# Fitting a nanobody to a FeoA-like domain

The site on this target, a ferrous iron transporter FeoA-like domain-containing protein from unclassified Chloroflexota, posed a mixed chemical problem. Nonpolar strands and a loop bearing proline and phenylalanine lay beside acidic residues, an arginine and a helical histidine. A binder had to cover the greasy surface while accommodating the polar groups around it.

Target sequence: MRKSESPTQECALADLPAGVPARVVAIDEERLLVLAAHGIRPGVVVSVEDDAPFGGPRIIRLGPARLAIARVVAAAIRVRPEPAADAARTR

Starting nanobody: EVQLVESGGGLVQPGGSLRLSCAASGSISNVILMAWYRQAPGKGRELVAGILGDGSTHYADSVKGRFTISRDNAKNTLYLQMNSLRPEDTAVYYCAFLRFPEGEDRSKVYWGQGTLVTVSS

Modelled complex:
Amino acid sequence: MRKSESPTQECALADLPAGVPARVVAIDEERLLVLAAHGIRPGVVVSVEDDAPFGGPRIIRLGPARLAIARVVAAAIRVRPEPAADAARTR
Amino acid sequence: EVQLVESGGGLVQPGGSLRLSCAASGSISNVILMAWYRQAPGKGRELVAGILGDGSTHYADSVKGRFTISRDNAKNTLYLQMNSLRPEDTAVYYCAFLRFPEGEDRSKVYWGQGTLVTVSS
């Protein structure tokens, strides 16, 4: 399934292009508490830095930390990409 | 420079158990995924189990309930306890560490040489 060509449209974290910052907008209710304990909750900014090989997890950046998120979990996290120009203008 | 050495593979009958070990040497700071992969004859390599940066675990559906991944930070060793083994578990098993070196924008995947597990009556 192709990702949206617009960087501002919502998508699953599983579909976010690498290097594109995005804000978490929604998480399945059953995963909310577990993901929040790892710092992944609505309102935080994440980006994908790499994917582990052979269908392995996505490696994401969350502030100063890096986390590995299974693809199935990433599919349950909805994000909204931030425009690259706005992100680049931040000091 | 991380070196990974697997051990514990062998020949076992269906229903048996094996424990795989992966000893890591060198600099293992900033390892954010420690995983076991396997490659059966004639098939592609696939993820079996992983420990994520927060210590949570992930398993392929085909092994859930039968395999347990764990680690011993004091020994820098990753384990895979394999119970209720079946012929379809026959494969070369590889240890993989995904590491983000401090100050780098790129991850690096380190692989062991593999250890053969054969499940046959």
């Amino acid at each position: 399934m192709r990702k949206s060509e617009s960087p501002t449209q919502e998508c699953a974290l599983a579909d976010l292009p690498a290097g594109v910052p995005a804000r978490v907008v929604a998480i399945d209710e059953e995963r909310l508490l577990v993901l929040a304990a790892h710092g992944i909750r609505p309102g935080v900014v994440v980006s994908v830095e790499d994917d582990a090989p052979f269908g392995g997890p996505r490696i994401i950046r969350l502030g100063p930390a890096r986390l590995a998120i299974a693809r199935v979990v990433a599919a349950a996290i909805r994000v909204r990409p931030e425009p690259a120009a706005d992100a680049a203008r931040t000091r | 420079e991380v070196q990974l050495v697997e051990s514990g593979g062998g020949l076992v009958q269906p229903g048996g158990s094996l424990r795989l070990s992966c000893a890591a040497s060198g600099s293992i700071s900033n390892v954010i995924l420690m995983a076991w992969y396997r490659q059966a004859p004639g098939k592609g390599r696939e993820l079996v189990a992983g420990i994520l940066g927060d210590g949570s675990t992930h398993y392929a559906d085909s092994v859930k309930g039968r395999f347990t991944i764990s680690r011993d930070n004091a020994k820098n060793t990753l384990y895979l306890q394999m119970n209720s083994l079946r012929p379809e578990d026959t494969a070369v098993y590889y240890c993989a560490f995904l590491r983000f070196p401090e100050g780098e924008d790129r991850s690096k995947v380190y692989w062991g040489q593999g250890t053969l597990v054969t499940v046959s009556s």

Numbering is sequential along each chain and follows no antibody scheme. All structures and binding effects described here were computed by a model, and none was measured.

At the start, the binder's framework residues Y37, R45 and W111 rested on the target's P53–F54 loop, while its CDRs reached across the neighbouring strands to H38. Each step changed the running best, initially this design, and was compared with it.

## 1. Position 109

Changing V to D at position 109, in CDR3, made the design rank worse. Valine had rested against target P53, and the variant could not be placed reliably. A carboxylate probably suited that nonpolar ring poorly, since burying a charge costs it favourable contact with water.

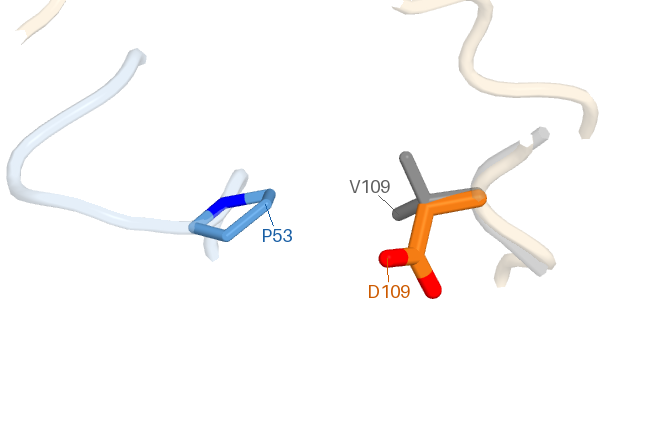
V to D at position 109 near target P53, with the old side chain in gray, the new one in orange and target residues in blue. Each close-up shows one of several predicted models, with close polar atoms joined by dashes; the text follows the consensus of the predictions, so the two can differ.

## 2. Positions 52 and 109

With L to M at position 52 and V to A at position 109, the modelled interaction got weaker. The CDR2 leucine had touched target P57 and A68, and the valine P53. Methionine is more flexible and alanine smaller, but without a dependable structure neither could be singled out.

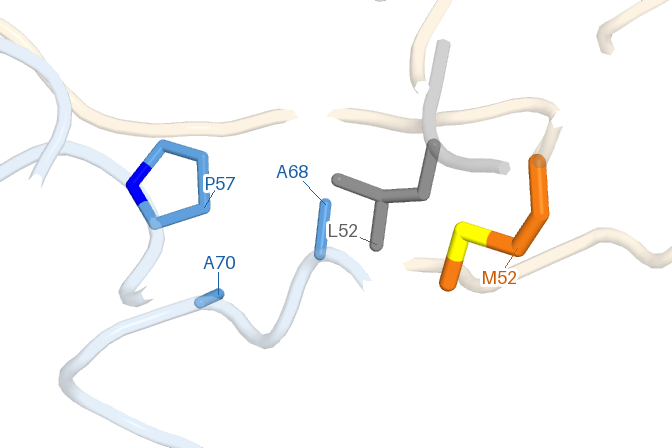
L to M at position 52, with target P57, A68 and A70.

## 3. Positions 32, 33 and 52

Combining I to L at position 32, L to R at position 33 and L to F at position 52 gave a design predicted to bind more weakly. The original residues had covered target I59, P57 and A68. Placing a charge in this nonpolar patch was a plausible liability, though the changes came together and the binding geometry was uncertain.

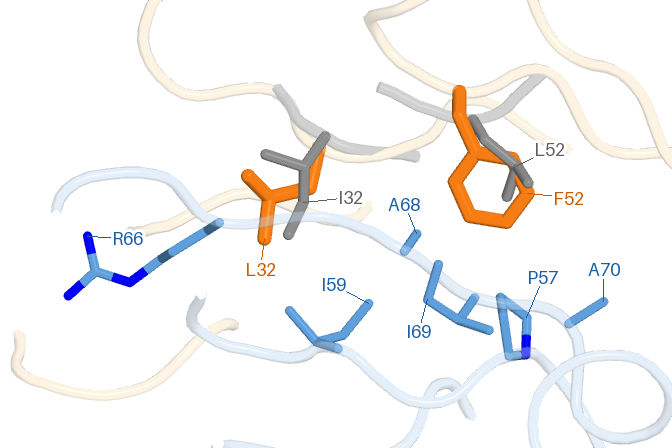
I to L at position 32 and L to F at position 52, overlaid on the earlier pose near target P57, I59 and A68.

## 4. Position 54

After D to Q at position 54, in CDR2, the design ranked far better and became the running best. Aspartate had hydrogen-bonded to target H38, whereas glutamine simply lay against it. The contacts alone did not explain the gain. A neutral side chain may have been easier to bury here.

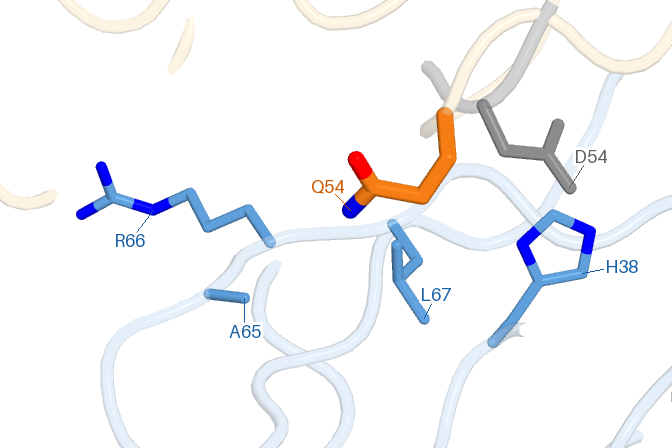
D to Q at position 54, with target H38, R66 and L67.

## 5. Positions 32 and 100

The modelled interaction weakened with I to S at position 32 and F to L at position 100. The CDR1 isoleucine had spanned target I59 and R66 through A68, and the CDR3 phenylalanine had covered I59 and R66. In a shifted pose, serine hydrogen-bonded to target D50, leucine made no lasting contact, and binder L33 and L52 left P57. The new polar bond apparently could not replace the lost packing.

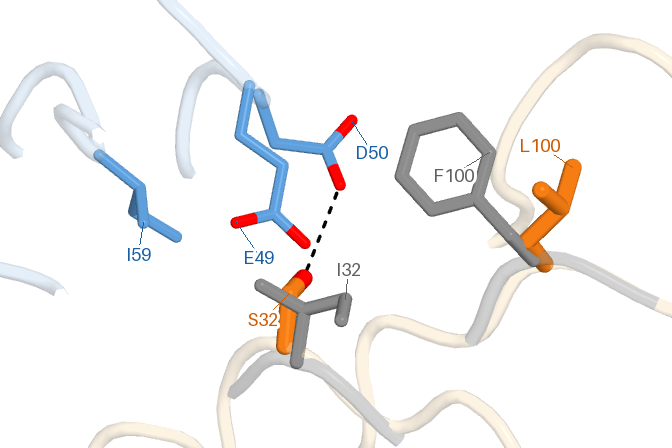
I to S at position 32 and F to L at position 100 near target E49, D50 and I59, with the old binder overlaid on the new pose.

## 6. Position 53

Replacing G with Q at position 53, in CDR2, produced a variant that ranked worse. Neither residue touched the target consistently, but binder L52 lost target P57, L98 lost A52 and F100 lost I59. The long side chain may have disturbed the seating of the loops.

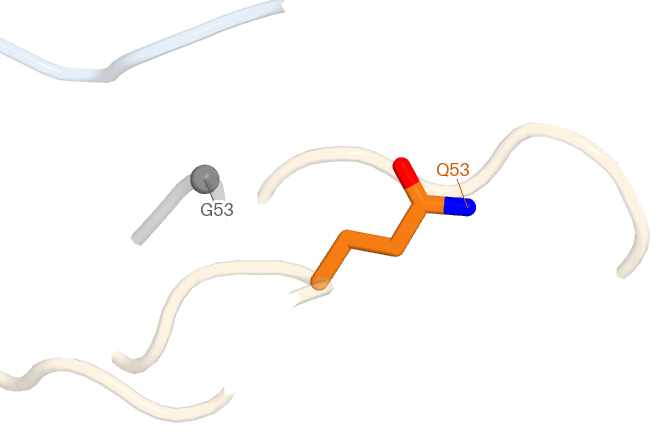
G to Q at position 53, with the old binder overlaid on the new pose and no target residue near enough to draw.

## 7. Positions 53 and 100

A design with G to S at position 53 and F to Y at position 100 was predicted to bind more tightly, and became the running best. Where glycine had made no steady contact, serine touched target L67 and hydrogen-bonded to the A68 backbone. Tyrosine kept the ring against I59 and R66 and added a hydrogen bond to E49. Each change supplied a hydroxyl within reach of a partner, so either or both could have helped.

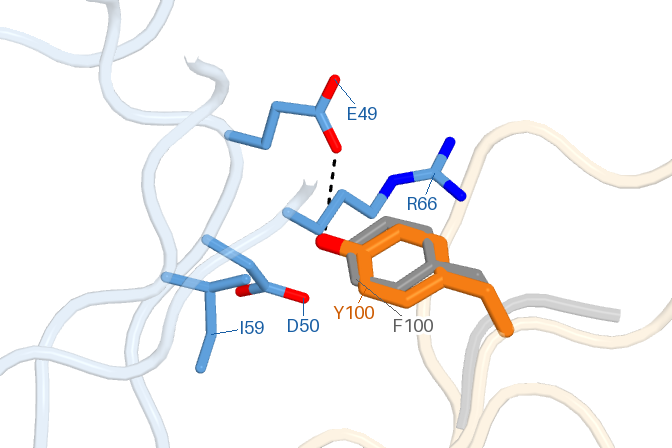
F to Y at position 100, with target E49, D50, I59 and R66.

## 8. Positions 100 and 107

Y to F at position 100, together with S to D at position 107, made the modelled interaction far weaker. Phenylalanine still packed but could not hydrogen-bond to target E49. In the same CDR3 loop, a serine that had bonded to target D50 gave way to a negative charge beside that carboxylate. Repulsion probably compounded the lost bonds.

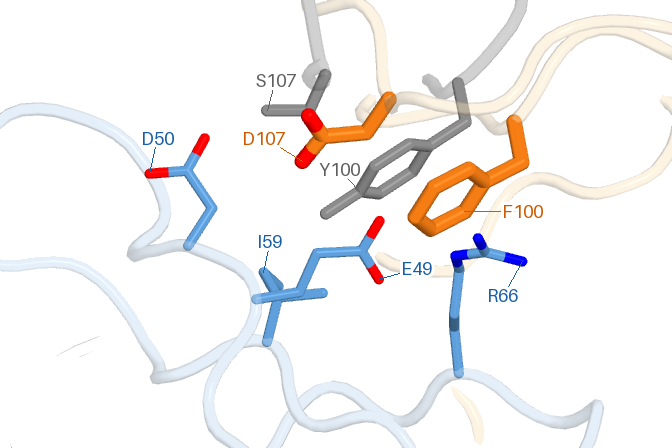
Y to F at position 100 and S to D at position 107, with target E49, D50, I59 and R66.

## 9. Positions 33, 58 and 100

The design ranked far worse with L to G at position 33, H to F at position 58 and Y to R at position 100. Glycine gave up the contact with target P57, and phenylalanine sat on P57 and A68 where histidine had met A70. Arginine only grazed E49, despite their opposite charges, and left I59 and R66. The pose moved and binder S53 lost its backbone bond, so the damage could not be traced to one change.

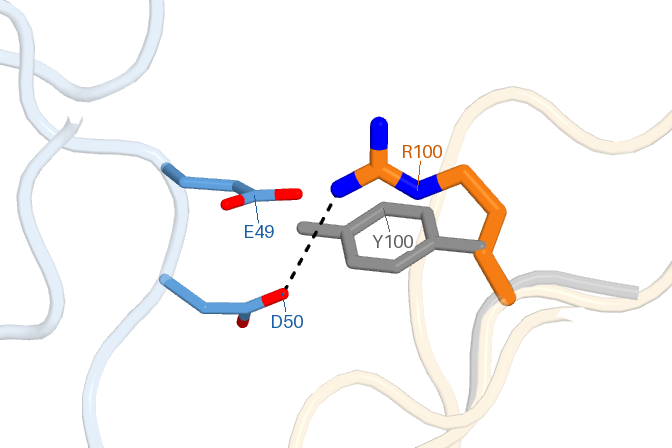
Y to R at position 100 near target E49 and D50, with the old binder overlaid on the new pose.

## 10. Position 100

On its own, Y to L at position 100 was predicted to make the design bind more weakly. Leucine still touched target R66 and bonded to it through its own backbone, but reached neither E49 nor I59. Binder I32 also lost R66, and new contacts from L98 and S107 did not compensate. Tyrosine's broad ring and hydroxyl seemed better able to span this mixed surface.

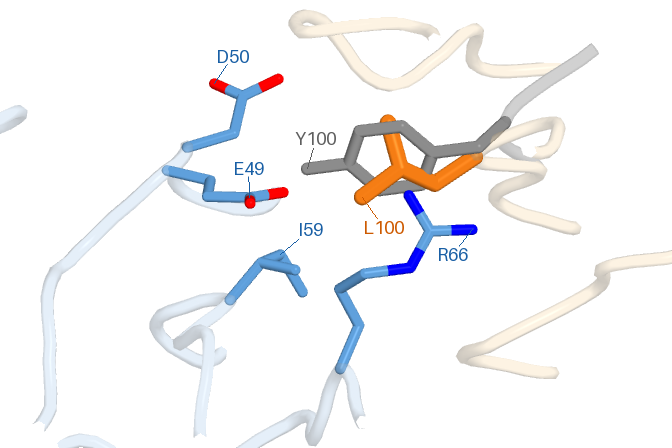
Y to L at position 100, with target E49, I59 and R66.

## 11. Positions 52 and 109

Pairing L to F at position 52 with V to A at position 109 gave a weaker modelled interaction. Phenylalanine kept target P57 and A68 and added A70, while alanine still touched P53. However, binder Y37 stopped packing against P53, and Q54 took over the L67 and A68 contacts from S53. The larger ring may have displaced its neighbours, or the smaller alanine loosened the fit.

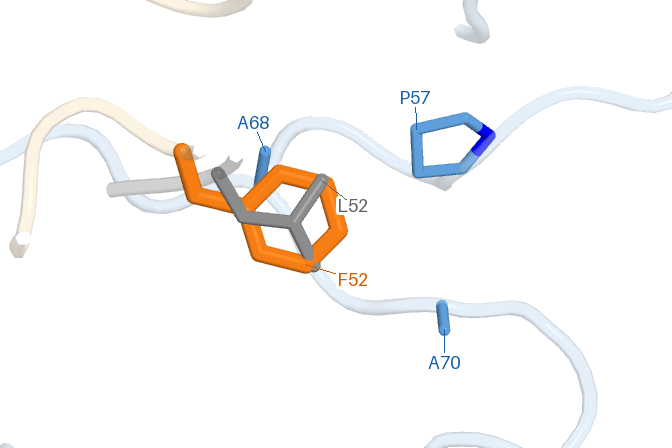
L to F at position 52, with target P57, A68 and A70.

## 12. Position 109

V to W at position 109 ranked far worse. Valine's contact with target P53 gave way to a complex that could not be modelled with confidence. Tryptophan is also hydrophobic, so its bulk was the likelier problem. Together with step 1, this suggested a need for a compact, uncharged residue.

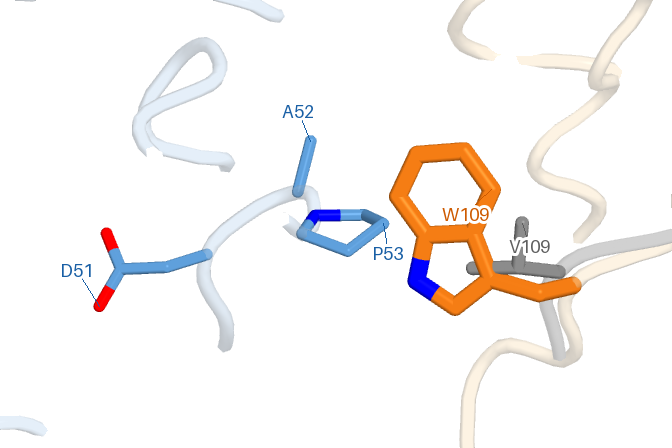
V to W at position 109, overlaid on the earlier pose near target D51, A52 and P53.

## 13. Positions 32, 52 and 53

With I to P at position 32, L to I at position 52 and S to D at position 53, the design was predicted to bind far more weakly. The old residues had engaged target P57, I59 and R66 through A68, and no reliable arrangement emerged for their replacements. Proline restricts the backbone, isoleucine branches closer to it than leucine, and aspartate lacks serine's hydrogen-bond donor. Any of these might have mattered.

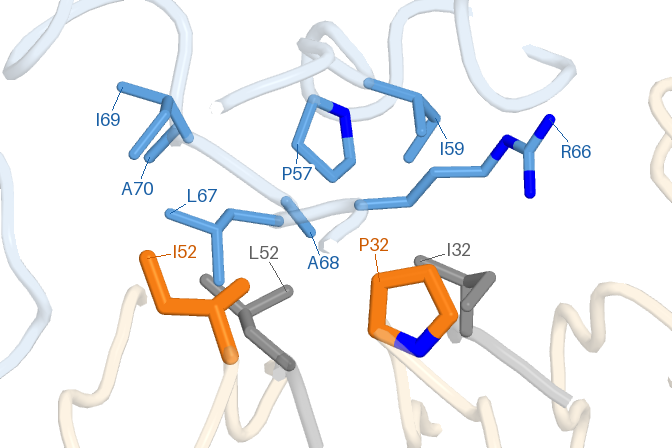
I to P at position 32 and L to I at position 52, with target P57, I59, R66 and A68.

## 14. Positions 54, 98 and 109

The combination of Q to M at position 54, L to F at position 98 and V to P at position 109 ranked worse. Methionine reached beyond target H38 to L35 and I69. In CDR3, phenylalanine met P53 instead of leucine's A52 and I59, and proline lost valine's hold on P53. As the pose shifted, binder Y100 traded its E49 bond for one to R66 and left I59. These losses seemingly outweighed the added contacts.

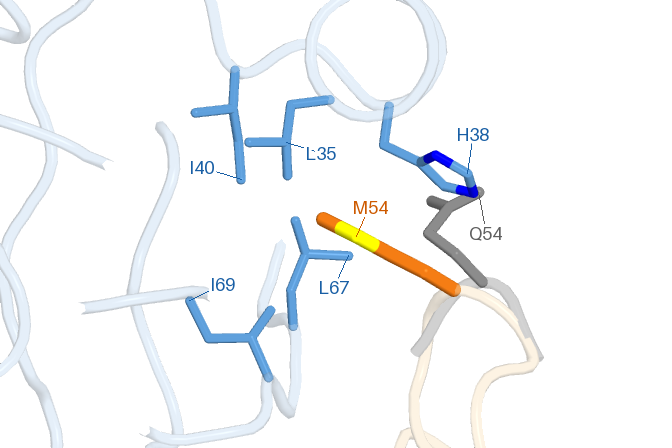
Q to M at position 54 near target L35, H38 and I69, with the old binder overlaid on the new pose.

## 15. Positions 33, 58 and 107

The modelled interaction got stronger with L to F at position 33, H to L at position 58 and S to P at position 107, making this the running best. Phenylalanine kept target P57 and extended to A52, while leucine took histidine's place on A70. Proline rested against D50 without serine's hydrogen bond, and binder S53 lost touch with L67. Wider nonpolar coverage or a stiffer CDR3 could have helped, but no change was tested alone.

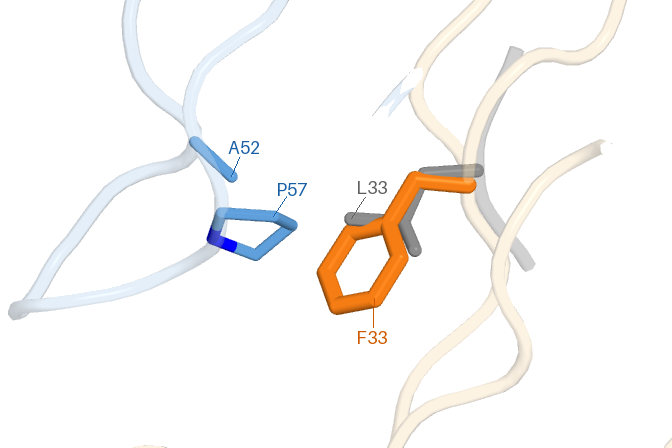
L to F at position 33, with target A52 and P57.

## 16. Position 33

Following F to N at position 33, the design was predicted to bind far more weakly. The ring had covered target A52 and P57, and the variant had no trustworthy placement. A small polar amide probably matched these nonpolar residues badly, consistent with the earlier combinations containing arginine or glycine here.

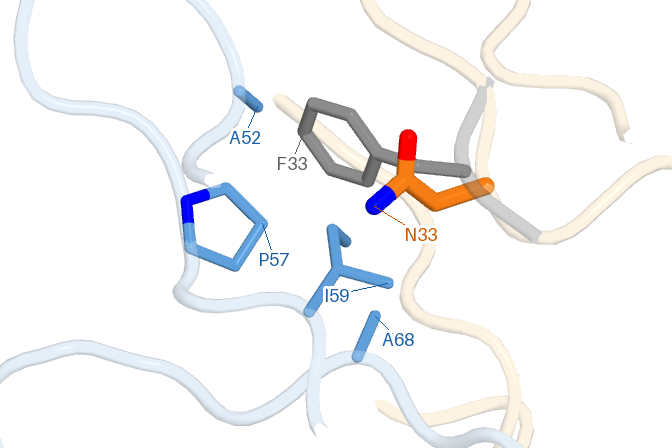
F to N at position 33, overlaid on the earlier pose near target A52, P57, I59 and A68.

## 17. Position 54

Q to T at position 54 ranked about the same, and glutamine was kept. Threonine still lay against target H38 but lacked the bond to the A68 backbone that glutamine had by then acquired. That bond therefore seemed dispensable, and the gain in step 4 may have come mainly from removing aspartate's charge.

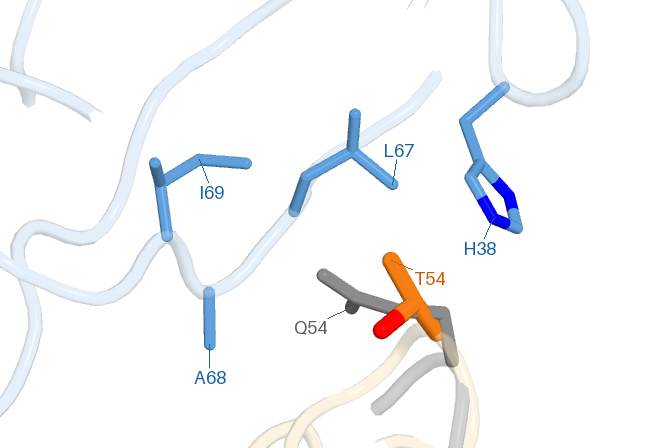
Q to T at position 54, with target H38, L67, A68 and I69.

## 18. Positions 53 and 100

Reverting S to G at position 53 and Y to F at position 100 weakened the modelled interaction. The hydrogen bonds to the target's A68 backbone and E49 disappeared, although phenylalanine stayed on I59 and R66. Binder I32 also lost R66 and L67. This supported the pair introduced in step 7, again without separating their contributions.

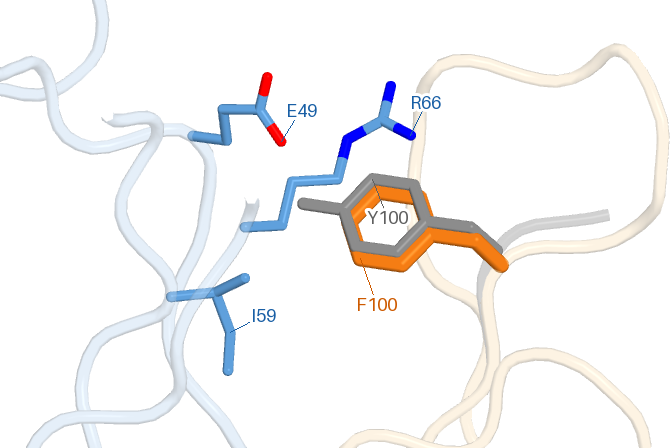
Y to F at position 100, with target E49, I59 and R66.

## The overall best design

The design from step 15 was the overall best. It carried F33, S53, Q54, L58, Y100 and P107, ranked far better than the start, and had a confidently predicted interface.

Final nanobody: EVQLVESGGGLVQPGGSLRLSCAASGSISNVIFMAWYRQAPGKGRELVAGILSQGSTLYADSVKGRFTISRDNAKNTLYLQMNSLRPEDTAVYYCAFLRYPEGEDRPKVYWGQGTLVTVSS

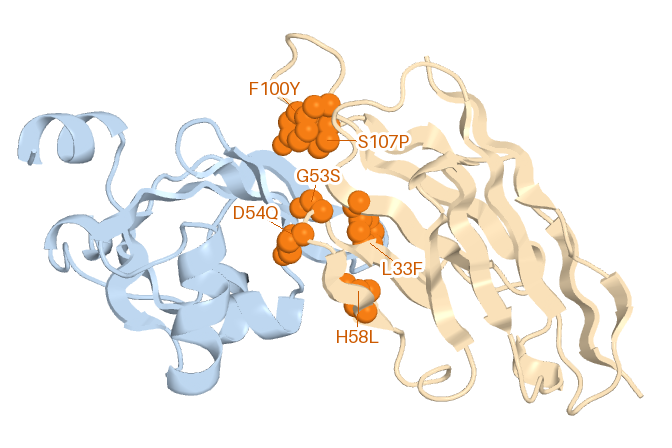
The final complex, with the target in pale blue, the binder in pale orange and side chains that differ from the start as orange spheres.

## What the predictions favoured for this target

The predictions favoured a nonpolar core. Binder I32 covered target I59 and R66 through A68, and F33, L52 and L98 covered A52, P57, I59 and A68 between them, with L58 on A70. The target's P53–F54 loop was held by binder Y37, R45, W111 and a compact V109. The framework residues among these were never varied.

Around that core, the model preferred well-placed polar groups: a small serine at binder position 53 for the target's A68 backbone, and tyrosine at 100 to reach E49 while covering I59 and R66. Neutral glutamine or threonine suited position 54 beside target H38. At target D50, binder P107 packed and the unchanged R106 formed a salt bridge, also bonding to the E49 backbone.

The predictions argued against aspartate at binder positions 54 and 109, and probably at 107. They also disfavoured a small polar residue at 33, glutamine at 53, leucine at 100 and a bulky ring at 109. New contacts tended not to pay when established ones were lost.